# Mutating a nanobody against a Sphingomonadaceae SH3 domain-containing protein

The nanobody covered a mixed surface of its target, an SH3 domain-containing protein from Sphingomonadaceae. The site took in strands, loops and a short helix, with hydrophobic side chains lying among acidic ones.

Target sequence: MRAGPASEMRALWEYRRMGLPLRVLAVRDDWRRVEDPDGVVGWMHKRLLTGRRTAIVIGTGAQALRSAPAADAPVAWRAEPGVVGRLSDCANGWCMLDVEGRSGWISVDSIWGD

Starting nanobody: QVQLVESGGGVVQPGRSLRLSCAASGFIGRVITMGWYRQAPGKQRELVASIIAGGARINYADSVKGRFTISRDNSKNTMYLQMNSLKPEDTAVYYCATRIKRRGLLEEYWGQGTQVTVSS

Here is the predicted structure of the unmutated complex.
């Protein structure tokens, strides 16, 4: 485990240009401590990150996106695992996920990156 | 309750192949990743290969690209690592691991490891 952000971020930068969502765990000056879906943690310069909050759909088979943040709300559409979308409005176990303009409420258990 | 059991390790000559298996049982919740990690003596554990989001994306360490192939057999709930063109630097204990999401919580499970030794 590397302690210094510059050395660790250099290595992570070279390995991690895959477009996957990253969770920001900490902020230090221009550096962010981030976690990828595999649980690999390191420091990344903020220039390598978008300001956009994103998540990836997980699970087996297509996951429901609903018209309201409730388990009994109608399913508006379904997204396959691996689809990446923009997150907004997370509360009470549900997040609004937007995929190329198509939106819906998804359970937090169906995404990583929330 | 989730259990992972690795098998298929051994001692082989450079240039040979091995196939590792990871049998999984007791899965509850949504699988984020399933993957192989390795740890050589005196070194940090490193990711070797992973299957992300049910197979939508596959990740390999640069040191194994083109030589190793990760795959999954859903009918047997088993993950494999085909290791071709083995080198002495591939010598390590290999672990399978899974990260799942259940009730909003991240859970991480590890196998006990299987030794791979590449030497003449």

None of these binders was made or assayed, so the structures and binding effects are all predictions. Numbering runs sequentially along each chain and follows no antibody scheme. Each mutant was built from and compared with the working design, the best so far. CDR1, CDR2 and CDR3 are the nanobody's binding loops.

## Isoleucine 52 to phenylalanine

Predicted binding was stronger with this CDR2 mutation, which was carried forward. The isoleucine had only grazed target Leu20, Pro37 and Asp38, whereas the ring rested against target Leu20, Pro37, Ile56 and Trp112. The larger side chain probably filled a hydrophobic patch that isoleucine could scarcely reach.

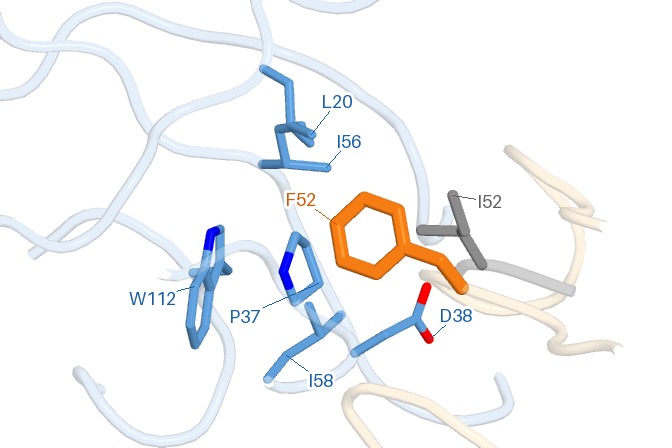
Isoleucine 52 to phenylalanine near target Leu20, Pro37, Ile56 and Trp112, with the old side chain gray, the new one orange and target residues blue. In every panel, a dashed line is a polar contact in that particular model; the text goes by what most predictions agree on, which may be fewer bonds.

## Arginine 99 to valine

This CDR3 mutant scored far below the working design. Although close to the like charge of target Arg23, the arginine had formed a salt bridge with target Glu35, hydrogen-bonded to the backbone of Asp36 and Pro37, and lain against Asp38. Valine offers neither charge nor side-chain hydrogen bonds, and the nanobody shifted, leaving it against target Pro5.

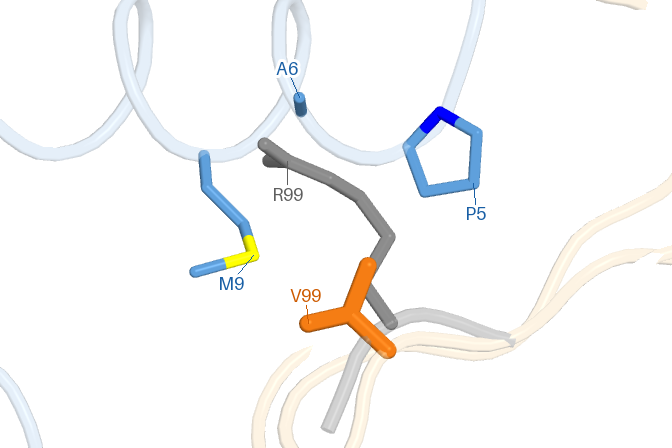
Arginine 99 to valine near target Pro5, Ala6 and Met9, with the old binder laid onto the new pose.

## Arginine 99 to serine

Serine also made predicted binding much weaker. It found no lasting contact, and binder Ser50 lost its hydrogen bond to target Asp38. Polarity was apparently insufficient without arginine's reach and charge.

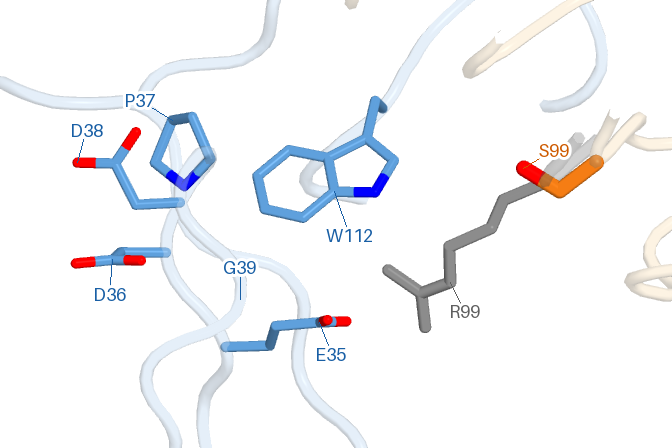
Arginine 99 to serine beside target Glu35 through Gly39.

## Arginine 30 to asparagine and arginine 57 to proline

The double mutant was inferior by the score. In CDR1, Asn30 kept a hydrogen bond to target Gln63 and traded one to Ser110 for one to the Asp109 backbone. In CDR2, Pro57 touched target Leu20 as well as Met18, but binder Phe52 left target Trp112. Proline's restricted backbone may have disturbed the loop, though neither mutation was isolated.

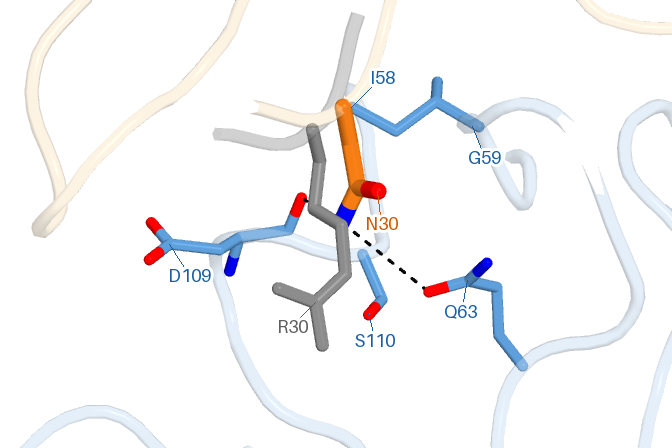
Arginine 30 to asparagine near target Gln63, Asp109 and Ser110.

## Arginine 57 to tyrosine and leucine 106 to isoleucine

This pair scored above the working design and was retained. Where the arginine had touched target Met18, binder Tyr57 lay against target Leu20 and Ile56. In CDR3, Ile106 kept leucine's contact with target Trp112 and added Arg23. Either mutation could have improved the packing around the hydrophobic patch.

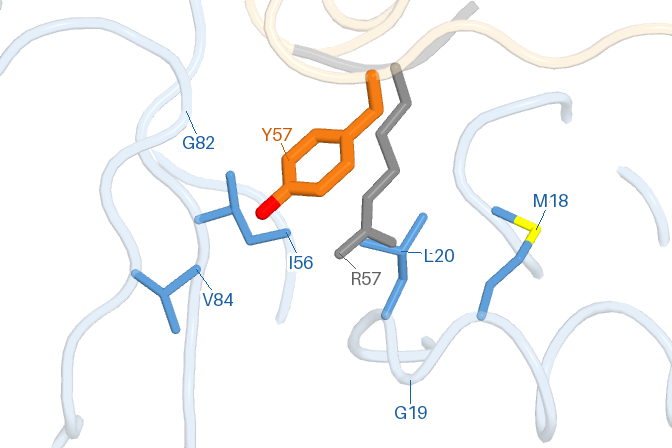
Arginine 57 to tyrosine near target Met18, Leu20 and Ile56.

## Isoleucine 28 to threonine, arginine 30 to asparagine, glutamate 107 to asparagine and glutamate 108 to arginine

Together these gave stronger predicted binding, and all four entered the working design. The arginine at 30 had rested on target Ile58 and Asp109; asparagine touched Ile58 and Gly59 and hydrogen-bonded to Gln63 and the Asp109 backbone. In CDR3, Arg108 bonded to the backbone of target Asp38, where glutamate had made no stable contact. Binder positions 28 and 107 had no regular partner before or after.

Removing two negative charges may also have suited this acidic surface, but no single mutation can be credited.

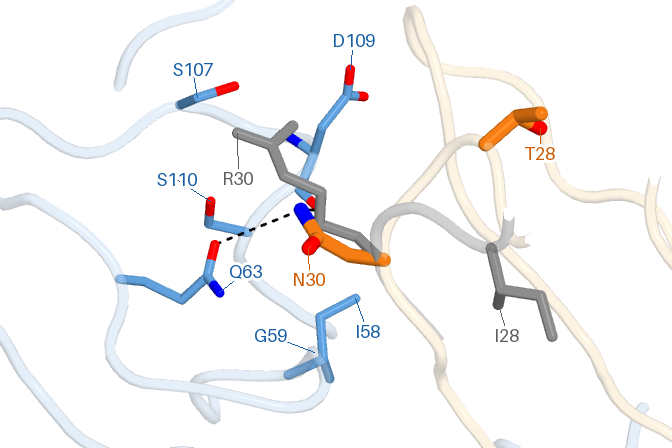
Arginine 30 to asparagine and isoleucine 28 to threonine, with target Ile58, Gly59, Gln63 and Asp109.

## Tyrosine 57 to proline

Predicted binding weakened. Proline kept the contact with target Leu20 and added Pro21, but the backbone hydrogen bond between binder Ala53 and target Gly82 disappeared. As in the earlier proline mutant, neighboring contacts changed, suggesting an effect on the shape of CDR2.

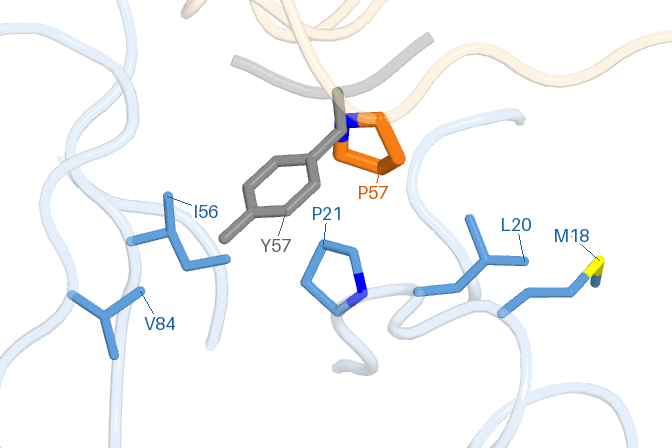
Tyrosine 57 to proline near target Leu20 and Pro21.

## Asparagine 30 to threonine, threonine 33 to isoleucine, alanine 56 to valine and arginine 99 to methionine

The combination was far inferior by the score. Binder Ile33 and Val56 added packing against target Asp38 and Gly82, respectively, while binder Thr30 lacked the hydrogen bond to target Gln63. Methionine settled on target Trp112 and made none of arginine's polar contacts. The single mutants at 99 make that loss a likely contributor.

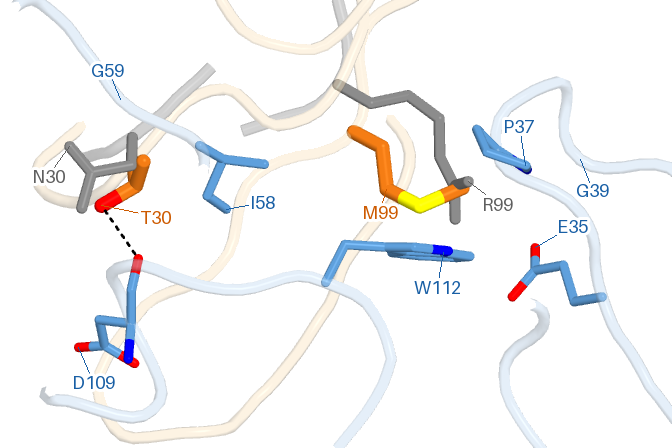
Arginine 99 to methionine and asparagine 30 to threonine, with target Glu35, Ile58, Asp109 and Trp112.

## Arginine 99 to asparagine and arginine 102 to tyrosine

This CDR3 pair scored below the working design. Asparagine preserved the hydrogen bond to the backbone of target Pro37 but lost the Glu35 salt bridge. Binder position 102 only brushed target Asp109 with either side chain. The surviving bond may explain why the decline was milder than with serine or valine.

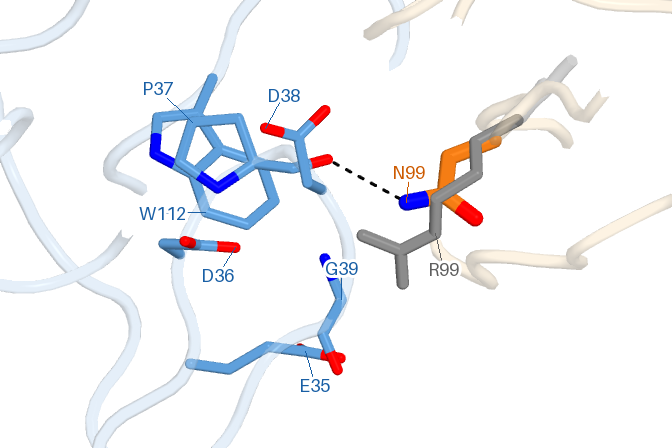
Arginine 99 to asparagine near target Glu35, Pro37 and Asp38.

## Threonine 33 to asparagine and asparagine 59 to arginine

The mutant's predicted binding was weaker. In CDR1, position 33 exchanged packing on target Pro37 for a hydrogen bond to Asp38. In CDR2, position 59 went from marginal contact to salt bridges with target Asp36 and Asp38, while the binder's framework Leu47 lost contact with Asp38. The new bonds do not explain the decline; perhaps they failed to repay the lost packing and the cost of shedding water.

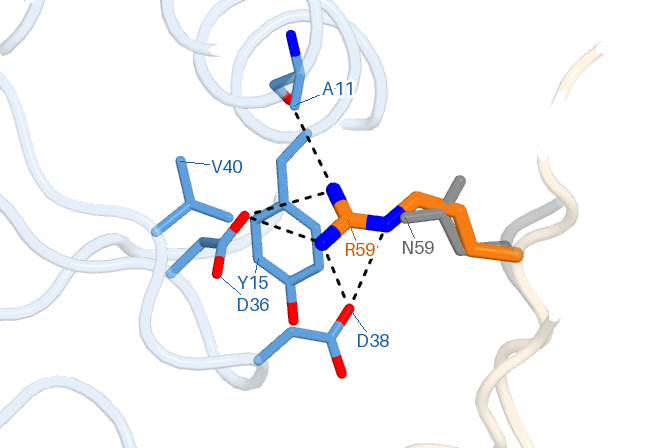
Asparagine 59 to arginine near target Ala11, Asp36 and Asp38.

## Isoleucine 32 to tryptophan

This CDR1 mutant fell far below the working design in score. Tryptophan retained isoleucine's contacts with target Pro37 and Trp112, reached Ile58 and hydrogen-bonded to the Pro37 backbone. However, binder Asn30 and Ala53 lost their bonds to target Gln63 and Gly82. The bulky ring may have displaced its neighbors.

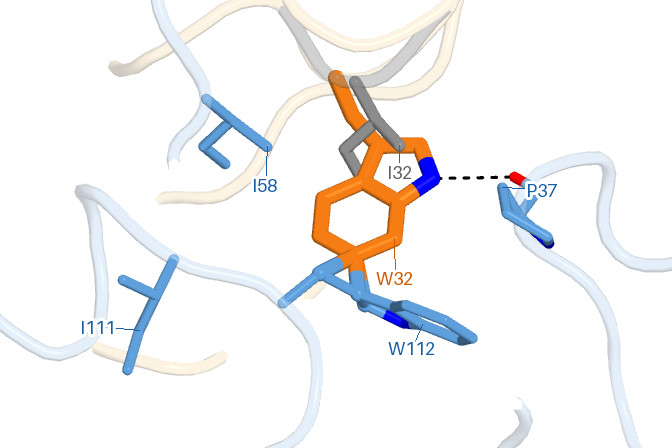
Isoleucine 32 to tryptophan among target Pro37, Ile58 and Trp112.

## Alanine 53 to aspartate and arginine 108 to tyrosine

Predicted binding was much weaker for this pair. Tyrosine, like arginine, bonded to the backbone of target Asp38. Binder position 53 gave up its backbone bond with target Gly82 and bonded to Gly59, which lost its own backbone bond with binder Val31. Aspartate plausibly competed with CDR1 there, although the lost positive charge at 108 may also have mattered.

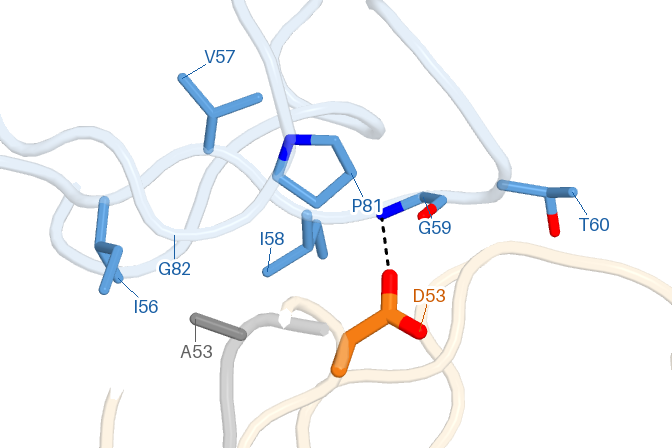
Alanine 53 to aspartate near target Gly59, Thr60 and Gly82.

## Arginine 103 to tyrosine

The mutant scored about level with the working design and was not adopted. Both versions of this CDR3 residue hydrogen-bonded to target Asp109 through their own backbone, which probably made the side chain unimportant.

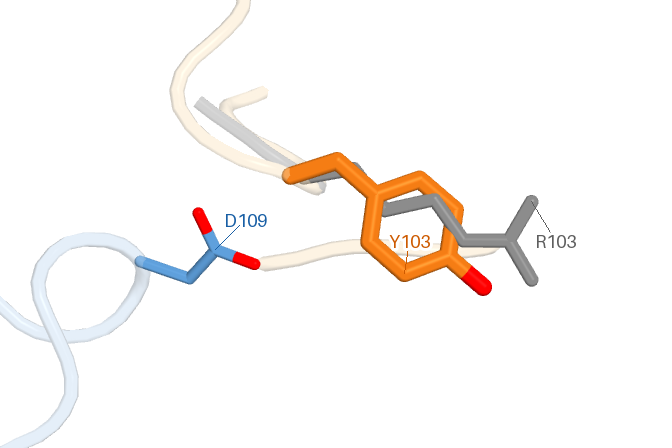
Arginine 103 to tyrosine beside target Asp109.

## Glycine 54 to asparagine and tyrosine 57 to valine

By the score, this CDR2 mutant was inferior. Asparagine packed against target Pro81 and Gly82, where glycine had made little contact, but valine did not reach target Leu20 as tyrosine had. Binder Phe52 also lost target Trp112, and binder Ala53 its bond to target Gly82. Either the missing ring or the loss of glycine's flexibility could have been responsible.

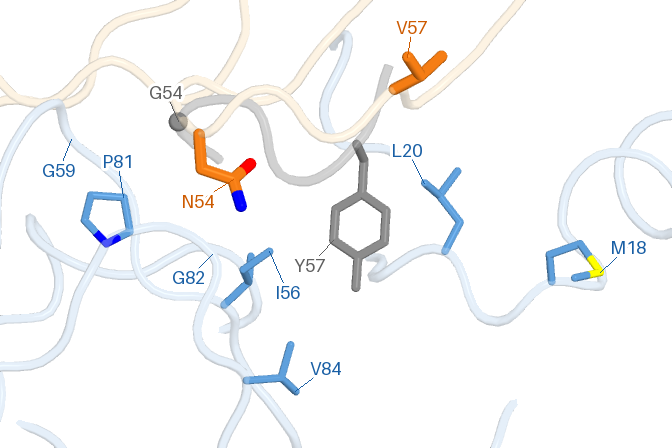
Glycine 54 to asparagine and tyrosine 57 to valine, with target Leu20, Pro81 and Gly82.

## Isoleucine 32 to phenylalanine

Phenylalanine greatly weakened predicted binding. It kept target Pro37 and Trp112 and added Ile58, while binder Val31 lost target Thr60. These contacts hardly explain so large a decline, but the similar result with tryptophan suggests too little room for an aromatic ring.

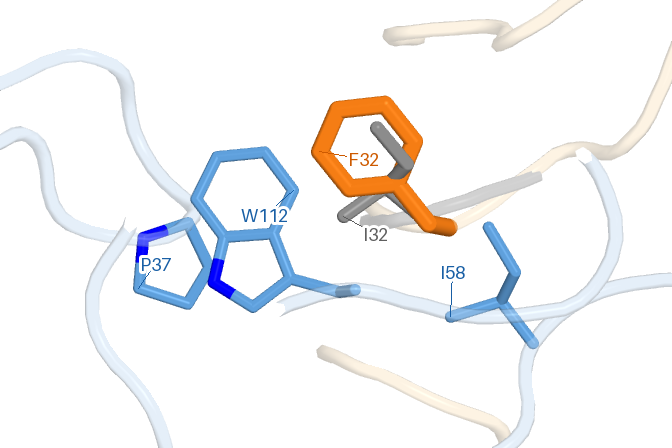
Isoleucine 32 to phenylalanine among target Pro37, Ile58 and Trp112.

## Isoleucine 32 to valine, arginine 99 to phenylalanine, lysine 101 to leucine and glycine 104 to tyrosine

This mutant scored far below the working design. It could not be placed reliably on the target, so its contacts were unknown. In CDR3, Lys101 had formed a salt bridge with target Asp114 and hydrogen bonds to the backbone of Val108 and Ile111, and binder Gly104 had bonded to target Asp109. Removing the charges at both 99 and 101 was probably costly, though the four effects cannot be separated.

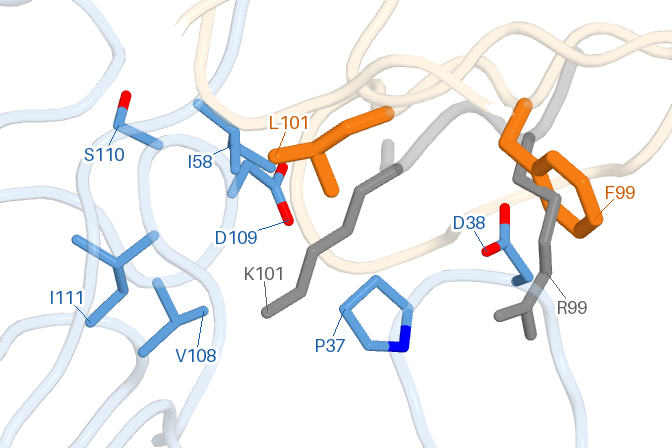
Arginine 99 to phenylalanine and lysine 101 to leucine, laid onto the earlier design's pose near target Pro37, Asp38, Val108 and Asp109.

## Arginine 102 to serine, isoleucine 106 to threonine, asparagine 107 to aspartate and arginine 108 to glutamine

These CDR3 mutations left predicted binding weaker. Threonine only skimmed target Arg23 and Trp112, where isoleucine had packed, and glutamine lost the bond to the target Asp38 backbone. Binder positions 102 and 107 still made little or no contact, but the loop's shift toward negative charge may have been unfavorable near the target's acidic residues.

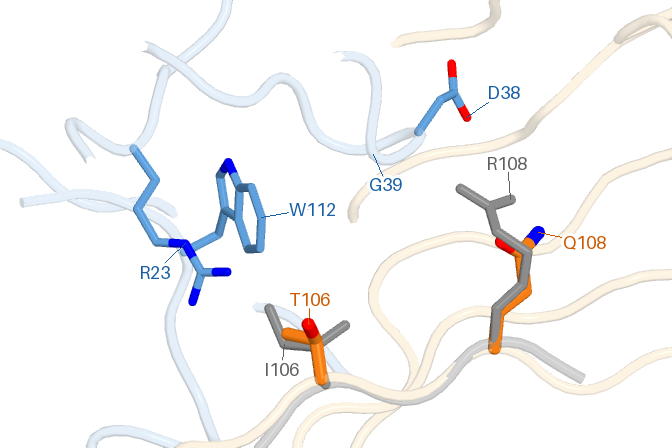
Isoleucine 106 to threonine and arginine 108 to glutamine, with target Arg23, Asp38 and Trp112.

## Asparagine 30 to leucine and phenylalanine 52 to arginine

The pair proved greatly inferior by the score, and its position on the target was uncertain. Leucine cannot make asparagine's side-chain hydrogen bonds to target Gln63 and Asp109. Arginine would bring a charge to the patch of target Tyr15, Pro37, Ile56 and Trp112 that phenylalanine had covered. Either mismatch might have unsettled the interface.

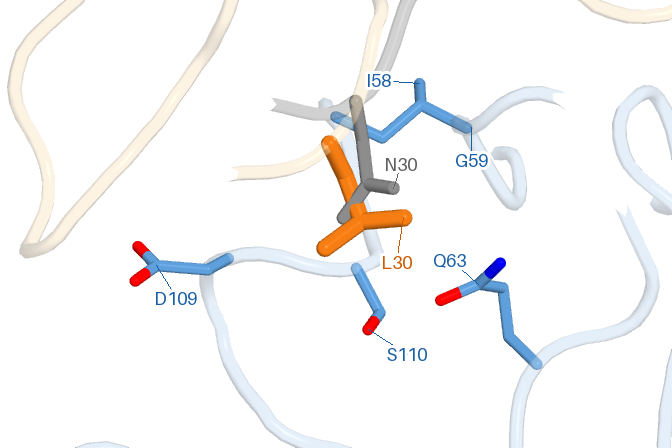
Asparagine 30 to leucine, with target Ile58, Gln63 and Asp109.

## Arginine 99 to histidine

Histidine gave weaker predicted binding. It still lay against target Asp38 but lost the Glu35 salt bridge and the bonds to the target backbone. Being shorter and mostly uncharged, it seemed, like asparagine, to replace arginine only in part.

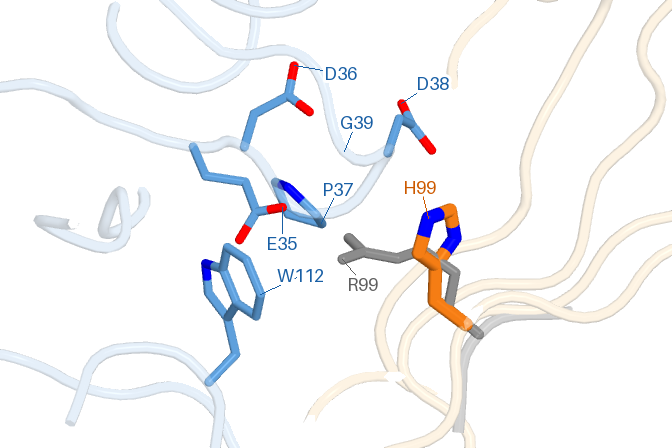
Arginine 99 to histidine beside target Glu35 through Gly39.

## The resulting design

The best design carried isoleucine 28 to threonine, arginine 30 to asparagine, isoleucine 52 to phenylalanine, arginine 57 to tyrosine, leucine 106 to isoleucine, glutamate 107 to asparagine and glutamate 108 to arginine. It scored far above the starting nanobody, and its interface was modelled with confidence.

Final sequence: QVQLVESGGGVVQPGRSLRLSCAASGFTGNVITMGWYRQAPGKQRELVASIFAGGAYINYADSVKGRFTISRDNSKNTMYLQMNSLKPEDTAVYYCATRIKRRGLINRYWGQGTQVTVSS

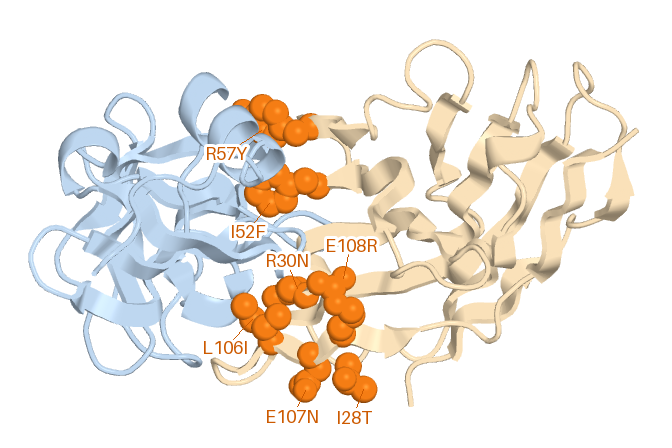
The final complex, with the target pale blue, the binder pale orange and side chains that differ from the start as orange spheres.

## What the target wants from a binder

The predictions favored long, positive side chains facing the target's acidic residues. Binder Arg99, paired with target Glu35 and the nearby backbone, was the clearest case, since every mutant lacking it scored lower. Binder Lys101 made similar contacts around target Asp114, though it was never changed alone.

On the hydrophobic patch around target Leu20, Pro37, Ile56 and Trp112, the predictions favored phenylalanine at binder position 52 and isoleucine at 32. Tyrosine at 57, isoleucine at 106, and hydrogen-bonding asparagine at 30 and arginine at 108 were supported mainly in combinations. Backbone bonds from binder Val31, Ala53, Arg103 and Gly104 accompanied these contacts.

The predictions argued against aromatic rings at binder position 32 and proline at 57 and, less directly, against charge at 52, aspartate at 53 and a more negative CDR3. Added contacts often failed to help when established packing or backbone hydrogen bonds were lost in exchange.